Side-chain substitutions in a minibinder against an ArsR-type helix-turn-helix protein

Target, an HTH arsR-type domain-containing protein from Candidatus Cloacimonadota (possibly one domain of it): MEKYLKIFKALGDKTRLRIVLMLRVKPMCVCEIREIIGFSMSTVSNHLKIIKEAGIITSEKKDKFINYQLNTEDSGVREILKILNKINNEKIVKNDARKALITDRMNIC

Starting binder, 80 residues: SWVELIKFIAEILEMVRQDPEGGPITFKLIKELLKRKIKKAEEEGDEEKARELKELLKLVEFLESEFEKEVERRRRRRRQ

Computed backbone of the complex, before any changes:
């Protein structure tokens, strides 16, 4: 139960929930995520740390960037996201997804 | 809002963490409460609320299943 408590505590924040849901579109670096949500680099980095420590996302270094992606290897994470996907039709989530599709790290990082 | 529903789930999980022996009763009571709220929302014609509560019930059922697996693993370790 500690695993799921960490997951739901991490998702119990509007900004962190947005970050997790936008990562359904593609892996992103902190610069791309910041461009979409409009907070400071340090604020976004702290949110990513919390989400990663909960096991919801993983990171990998690719070229000069750190990519963050959903931890879809974890069956519990998959099931939670699957249930949330059925409900989450809010405008802000849709707008975040559109921005993620067009964000180019080479132009903004 | 979905953030508030997620916070409610976190509260349930915190209660179960603090009292694991009460976990089965806690899950049973929360499921019964949600089922009653779903029925009431349907009777009032509030289809969006009924839909949200049904998905919350699915989350609770998933978490109950994961809790039962953890309890079974602990019982097996004690017998070995």
């Amino acid at each position: 139960m500690e695993k799921y408590l960490k997951i739901f505590k991490a998702l119990g924040d509007k900004t962190r929930l947005r970050i997790v849901l936008m990562l359904r579109v593609k892996p992103m670096c902190v610069c791309e995520i910041r461009e979409i949500i409009g907070f400071s680099m340090s604020t976004v980095s702290n949110h990513l740390k919390i989400i990663k420590e909960a096991g919801i996302i993983t990171s990998e270094k690719k070229d000069k960037f750190i990519n963050y992606q959903l931890n879809t290897e974890d069956s519990g994470v998959r099931e939670i996201l699957k249930i949330l996907n059925k409900i989450n039709n809010e405008k802000i989530v849709k707008n975040d997804a559109r921005k993620a599709l067009i964000t180019d790290r080479m132009n903004i990082c | 809002s979905w953030v508030e529903l997620i916070k409610f789930i976190a509260e349930i999980l915190e209660m179960v963490r603090q009292d694991p022996e009460g976990g089965p009763i806690t899950f049973k009571l929360i499921k019964e409460l949600l089922k009653r709220k779903i029925k009431k929302a349907e009777e009032e014609g509030d289809e969006e609320k009924a839909r949200e509560l049904k998905e919350l019930l699915k989350l609770v059922e998933f978490l109950e299943s994961e809790f039962e697996k953890e309890v079974e693993r602990r019982r097996r370790r004690r017998r070995q």

The site comprised the target's N-terminal region, from Met1 to Leu17, and a later stretch from Gly76 to Glu90. The binder met it with helices 1 and 3. All structures and binding outcomes came from computation, with nothing measured. Each trial was built on and compared with the incumbent, the best design up to that point.

Trial 1 put isoleucine in place of Glu55, in binder helix 3, and was predicted to strengthen binding. Both side chains lay against target Lys86, but isoleucine may have better suited the nonpolar stem of that lysine. Elsewhere, binder Trp2 reached target Glu90, while binder Glu14 lost its salt bridge to target Lys9. This variant became the incumbent.

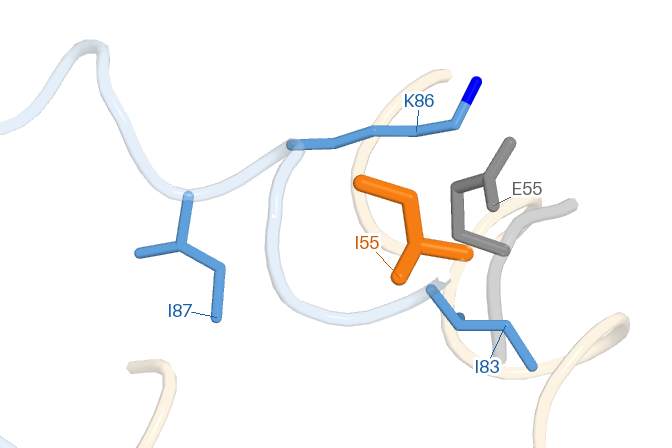
Isoleucine in place of Glu55 near target Ile83, Lys86 and Ile87, with the old side chain gray, the new one orange and target residues blue. Dashes in these pictures mark polar contacts in a single prediction; the text follows the consensus of the predictions, so the two can differ.

Trial 2 combined valine in place of Arg17, phenylalanine in place of Leu59 and proline in place of Glu66. Computed binding went down. Val17, in helix 1, gave up a salt bridge to target Glu2. Phe59 added target Ile80 and Leu84 to leucine's partners, Phe8 and Ile83. Pro66 lost the hydrogen bond to target Tyr4 and scarcely reached that ring. Proline also disrupts helices, making it a plausible but unproven cause.

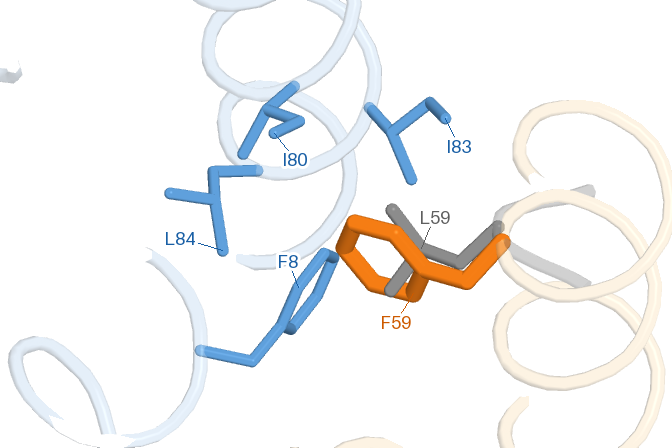
Phenylalanine in place of Leu59, with target Phe8, Ile80, Ile83 and Leu84.

In trial 3, leucine in place of Ile6, valine in place of Leu59 and tyrosine in place of Phe62 were together predicted to weaken binding. Leu6 and Val59 kept their predecessors' partners. Tyr62 gained a hydrogen bond to target Tyr4 but lost Gly76, and binder Leu13 parted from target Phe8. A looser nonpolar fit may have outweighed the new bond, though no substitution could be singled out.

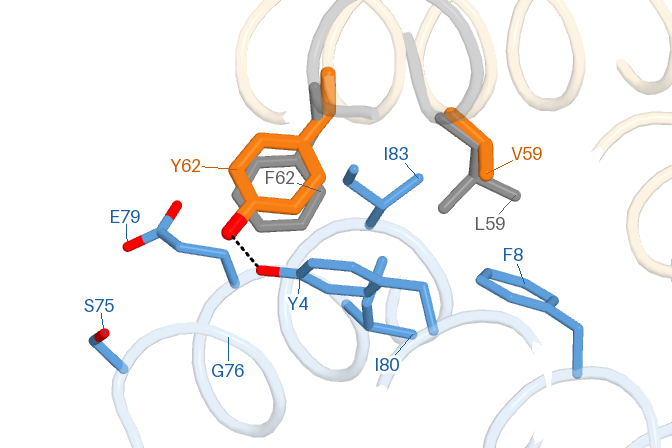
Tyrosine in place of Phe62 and valine in place of Leu59, with target residues including Tyr4, Phe8, Glu79, Ile80 and Ile83.

With tyrosine in place of Arg51 and histidine in place of Phe62, trial 4 sent computed binding sharply down. Tyr51 rested against target Lys86 without arginine's hydrogen bond to its backbone. Phe62 had touched target Tyr4, Gly76, Glu79 and Ile80, whereas the smaller, more polar histidine retained only Glu79. Either change in helix 3, or their combination, could have been responsible.

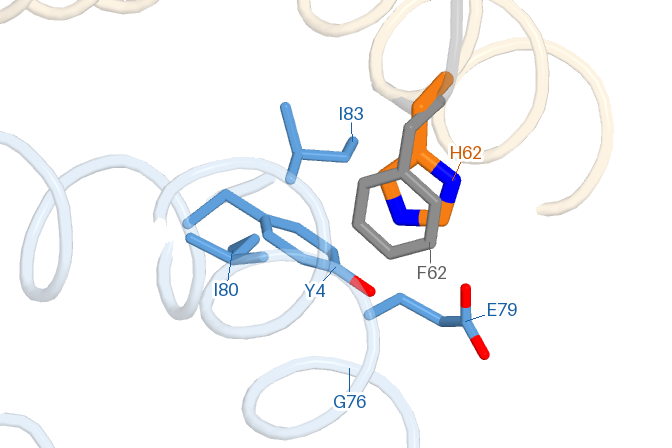
Histidine in place of Phe62, with target Tyr4, Gly76, Glu79, Ile80 and Ile83.

Trial 5 paired valine in place of Arg17 with glutamate in place of Lys58, and computed binding went up. Val17 sat against target Met1 and Glu2, giving up the salt bridge to Glu2 but also ending arginine's proximity to the positive target Lys9. Glu58 stayed against target Ile83 and turned a like-charge encounter with Lys86 into a salt bridge. Relief of repulsion at either position could explain the gain. Both substitutions were carried forward.

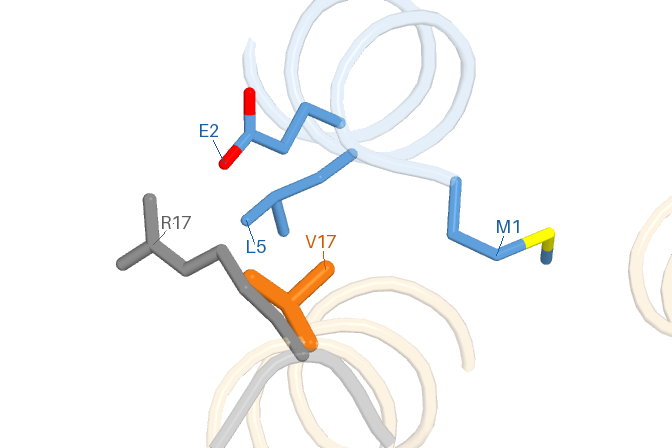
Valine in place of Arg17, with target Met1, Glu2 and Leu5.

Arginine in place of Glu48 and leucine in place of Arg51, in trial 6, left computed binding about the same. The original binder residues had made hydrogen bonds to target Asn89 and the Lys86 backbone, respectively, while their replacements only grazed Asn89. These bonds at the edge of the site apparently contributed little, and the incumbent stayed.

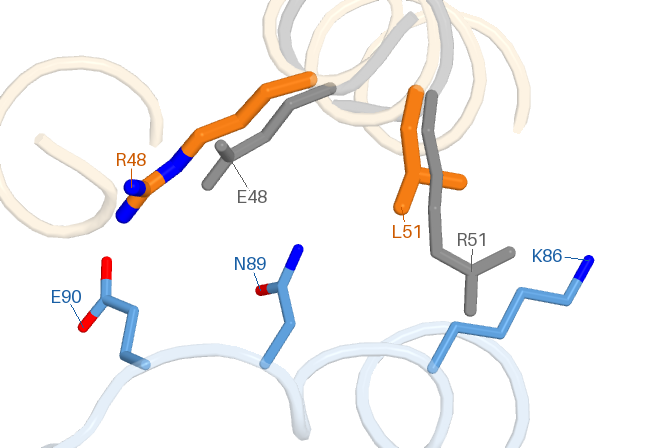
Arginine in place of Glu48 and leucine in place of Arg51, with target Lys86, Asn89 and Glu90.

Trial 7, glutamine in place of Glu52, made no appreciable difference to predicted binding. The glutamate had no persistent partner on the target, and glutamine merely brushed Glu90. Removing a charge from this peripheral part of helix 3 seemed to matter little, and the substitution was not kept.

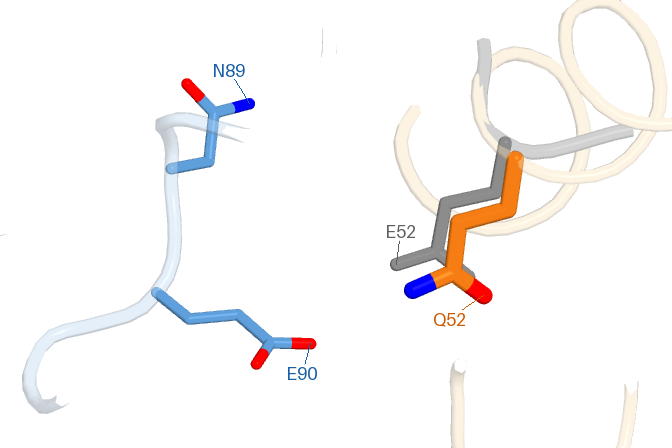
Glutamine in place of Glu52, with target Asn89 and Glu90.

Trial 8 placed asparagine in place of Lys7, in helix 1, and computed binding held level. Asn7 preserved the contact with target Gly12 and added a hydrogen bond to its backbone. Such a bond may only have replaced one to water, giving little net benefit. Lys7 was retained.

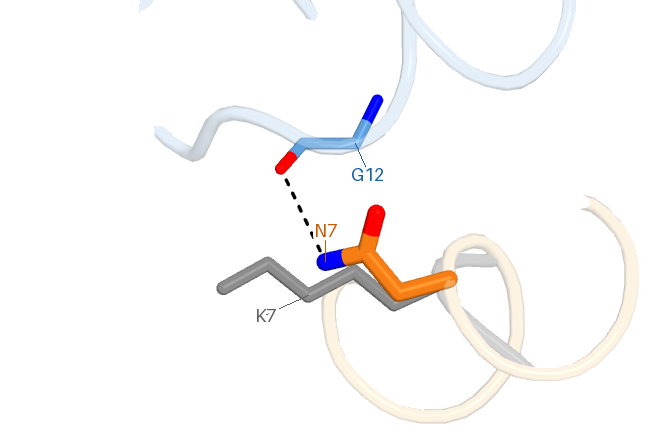
Asparagine in place of Lys7, with target Gly12.

Leucine in place of Ile9, isoleucine in place of Val17 and leucine in place of Glu66 made up trial 9, which was predicted to weaken binding. Leu9 still met target Phe8, and Ile17 extended to target Leu5. Leu66 remained against target Tyr4 but could not form a hydrogen bond with it. Trial 2 had lost the same bond, which suggested a role for Glu66, although both trials included other substitutions.

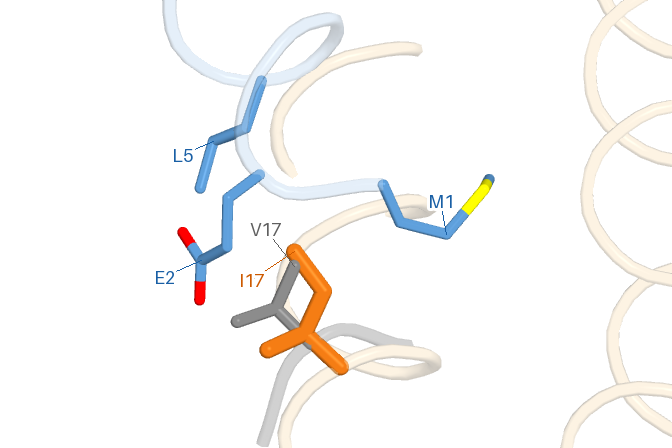
Isoleucine in place of Val17, with target Met1, Glu2 and Leu5.

Trial 10 tested arginine in place of Glu48 alone, and predicted binding was essentially unchanged. A salt bridge to target Glu90 replaced the hydrogen bond to Asn89. The exchange of one polar contact for another along this target loop appeared to be an even trade, and the incumbent stood.

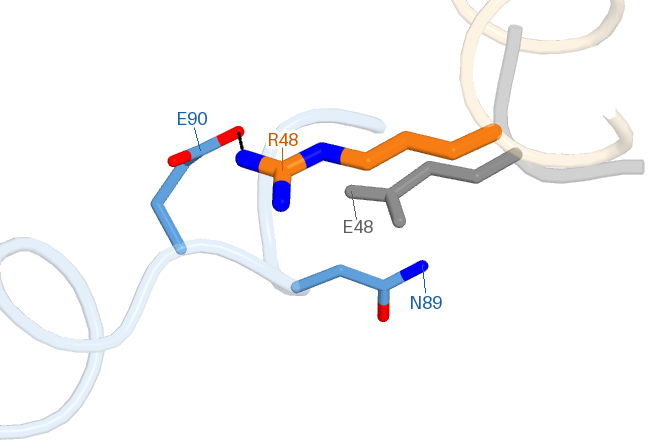
Arginine in place of Glu48, with target Asn89 and Glu90.

In trial 11, methionine in place of Trp2, alanine in place of Leu56 and asparagine in place of Phe67 were predicted to strengthen binding. Met2 kept target Ile87 but lost Glu90, Asn67 stayed beside target Met1, and neither side chain at binder position 56 made lasting target contact. Binder Glu14 and Val17 gained contacts with target Lys9 and Leu5, respectively, while binder Glu48 and Arg51 lost their hydrogen bonds. Smaller side chains may have let the helices settle differently, but the contacts did not clearly explain the gain. All three entered the incumbent.

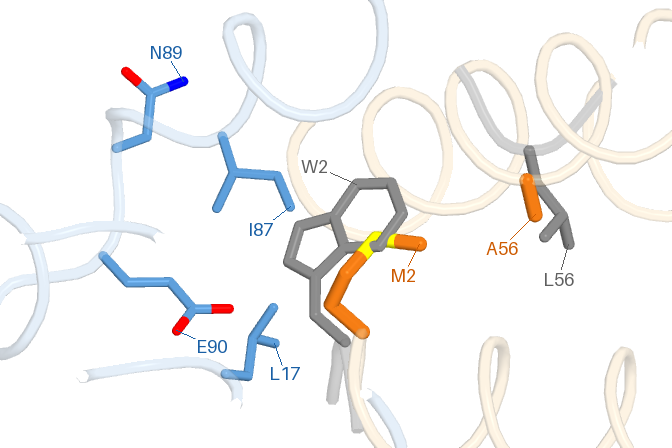
Methionine in place of Trp2 and alanine in place of Leu56, with target Leu17, Ile87, Asn89 and Glu90.

Trial 12 brought isoleucine in place of Arg51 and histidine in place of Phe62, with little change in computed binding. Ile51 largely withdrew from target Asn89. His62 lost target Tyr4 and Gly76 but, unlike in trial 4, held Ile80, which binder Leu59 now also reached. Histidine was therefore tolerable in this setting, perhaps because Ile80 stayed covered. Neither substitution was adopted.

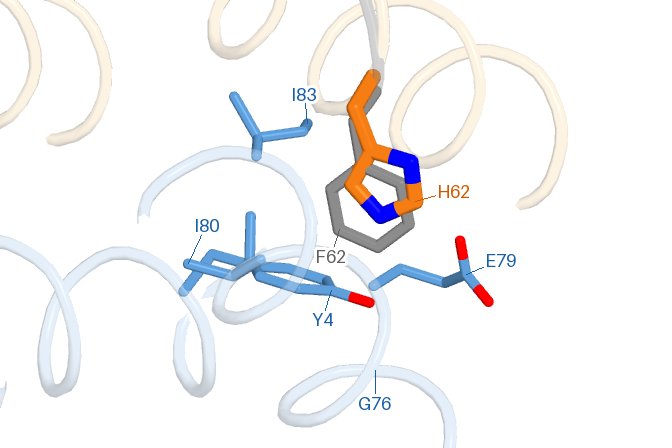
Histidine in place of Phe62, with target Tyr4, Gly76, Glu79, Ile80 and Ile83.

Computed binding stayed about level in trial 13, with threonine in place of Ile6. This helix 1 residue kept target Phe8 and Leu11, lost Leu17 and gained a hydrogen bond to the Leu11 backbone. Threonine is branched like isoleucine, and its hydroxyl may have compensated for the smaller nonpolar surface. Ile6 remained in the incumbent.

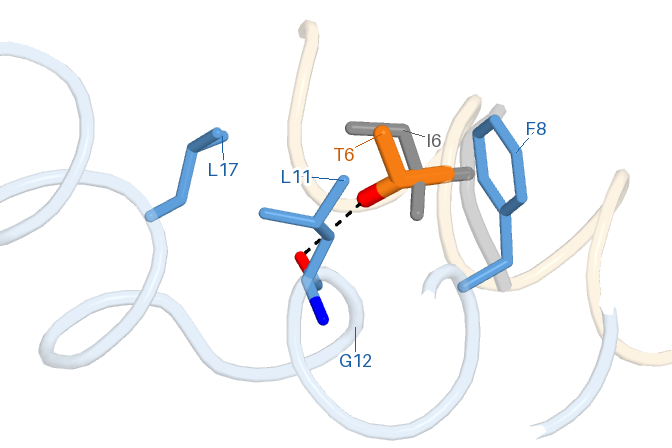
Threonine in place of Ile6, with target Phe8, Leu11, Gly12 and Leu17.

Trial 14 introduced tyrosine in place of Glu58 and tryptophan in place of Leu63, and was predicted to weaken binding greatly. The complex could not be modelled reliably, so the new contacts were unknown. Tyrosine could not reproduce the salt bridge to target Lys86, and tryptophan may have been too bulky for leucine's space beside target Tyr4 and Phe8.

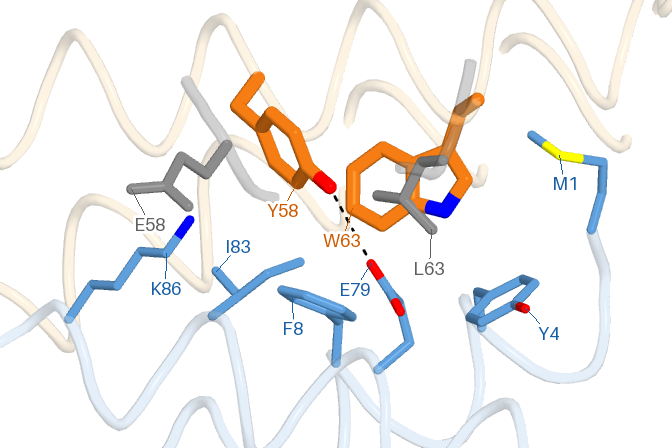
Tryptophan in place of Leu63 and tyrosine in place of Glu58, with target residues including Tyr4, Phe8, Ile83 and Lys86.

Methionine in place of Val3, threonine in place of Ile55 and arginine in place of Glu58 lowered computed binding in trial 15. Met3 added target Gly12 to its neighbours Asp13, Lys14 and Leu17. Thr55 left target Lys86 and Ile87 for Ile83, and Arg58 set a positive charge beside Lys86 where the salt bridge had been. Poorer complementarity around that lysine was a likely explanation, though the effects were not separated.

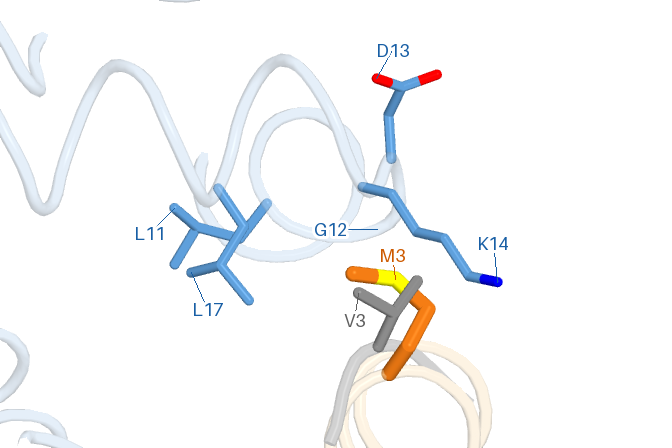
Methionine in place of Val3, with target Leu11, Gly12, Asp13, Lys14 and Leu17.

Trial 16 used glutamine in place of Glu14, histidine in place of Glu58 and alanine in place of Leu59. Computed binding fell steeply. The salt bridges to target Lys9 and Lys86 both became hydrogen bonds, His58 lost target Ile83, and the short Ala59 no longer reached target Leu84. Weaker charge pairing and an underfilled hydrophobic patch may both have contributed.

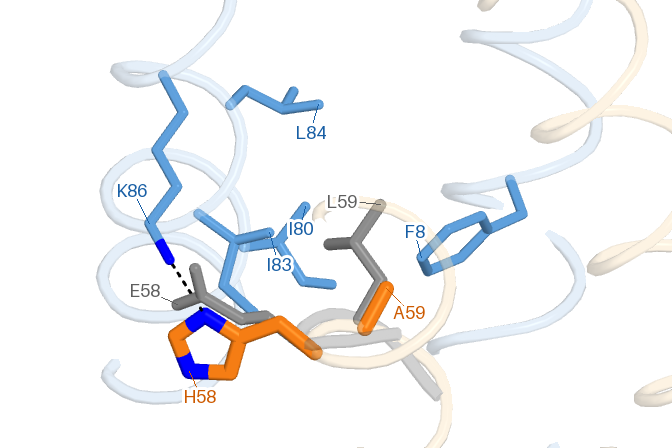
Alanine in place of Leu59 and histidine in place of Glu58, with target Phe8, Ile80, Ile83, Leu84 and Lys86.

Tyrosine in place of Leu63, the sole substitution of trial 17, was predicted to weaken binding severely. Leucine had fitted against both target Tyr4 and Phe8, but tyrosine touched only Tyr4. Binder Glu14 and Val17 also loosened from target Lys9 and Leu5. Together with the tryptophan of trial 14, this suggested that the space suited a compact aliphatic side chain better than a large ring.

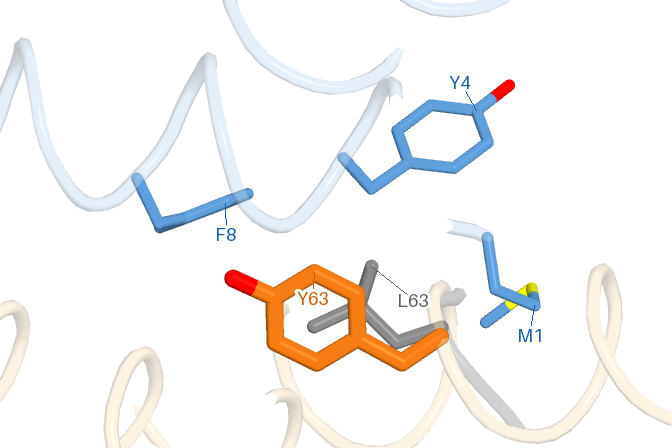
Tyrosine in place of Leu63, with target Met1, Tyr4 and Phe8.

In trial 18, threonine in place of Lys7 and tyrosine in place of Leu59 drove computed binding far down. No dependable binding arrangement emerged. Binder position 7 had tolerated asparagine, so suspicion fell more on Tyr59, whose ring and hydroxyl would have had to fit among target Phe8, Ile83 and Leu84. That explanation remained an inference.

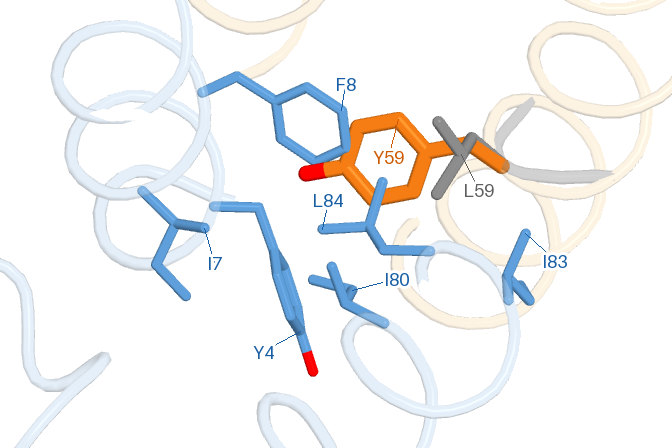
Tyrosine in place of Leu59, laid onto the earlier design's pose, with target Tyr4, Ile7, Phe8, Ile80, Ile83 and Leu84.

The best design overall came from trial 11 and carried Met2, Val17, Ile55, Ala56, Glu58 and Asn67. Its interface was modelled with confidence, and its predicted binding was far stronger than that of the start.

Final binder: SMVELIKFIAEILEMVVQDPEGGPITFKLIKELLKRKIKKAEEEGDEEKARELKIALELVEFLESENEKEVERRRRRRRQ

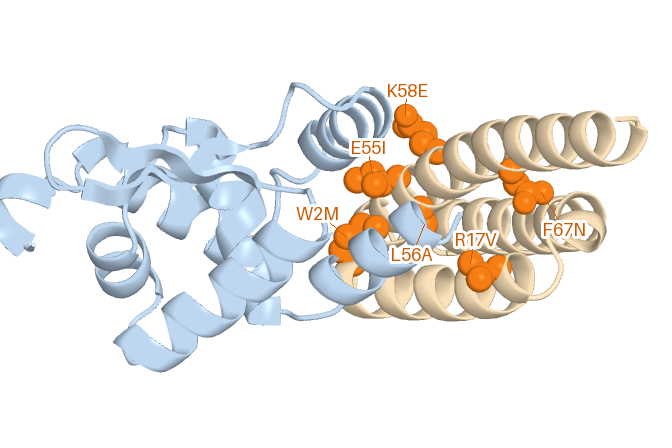
The whole final complex, with the target pale blue, the binder pale orange and side chains that differ from the start as orange spheres.

The predictions favored a closely fitted nonpolar core over target Tyr4, Phe8, Ile80, Ile83 and Leu84. Binder Ile6, Ile9, Ala10 and Leu13 met Phe8 from helix 1, while Leu59, Phe62 and Leu63 covered the patch from helix 3. Leucine was preferred at 63, where large aromatic rings were best avoided. Every variant with a larger or smaller residue at 59 also lost ground, though always alongside other substitutions. Threonine at 6 and, in one setting, histidine at 62 were tolerated without benefit.

Around that core, the predictions favored isoleucine at binder position 55 against target Lys86 and Ile87. With less certainty, they favored glutamate at 58 to pair with target Lys86, glutamate at 14 to pair with target Lys9, valine at 17, and glutamate at 66 to bond with target Tyr4. Smaller residues at 2, 56 and 67 helped as a group. Positive charges facing the two target lysines and proline within helix 3 appeared best avoided, while new polar contacts from binder positions 7 and 48 brought no predicted gain.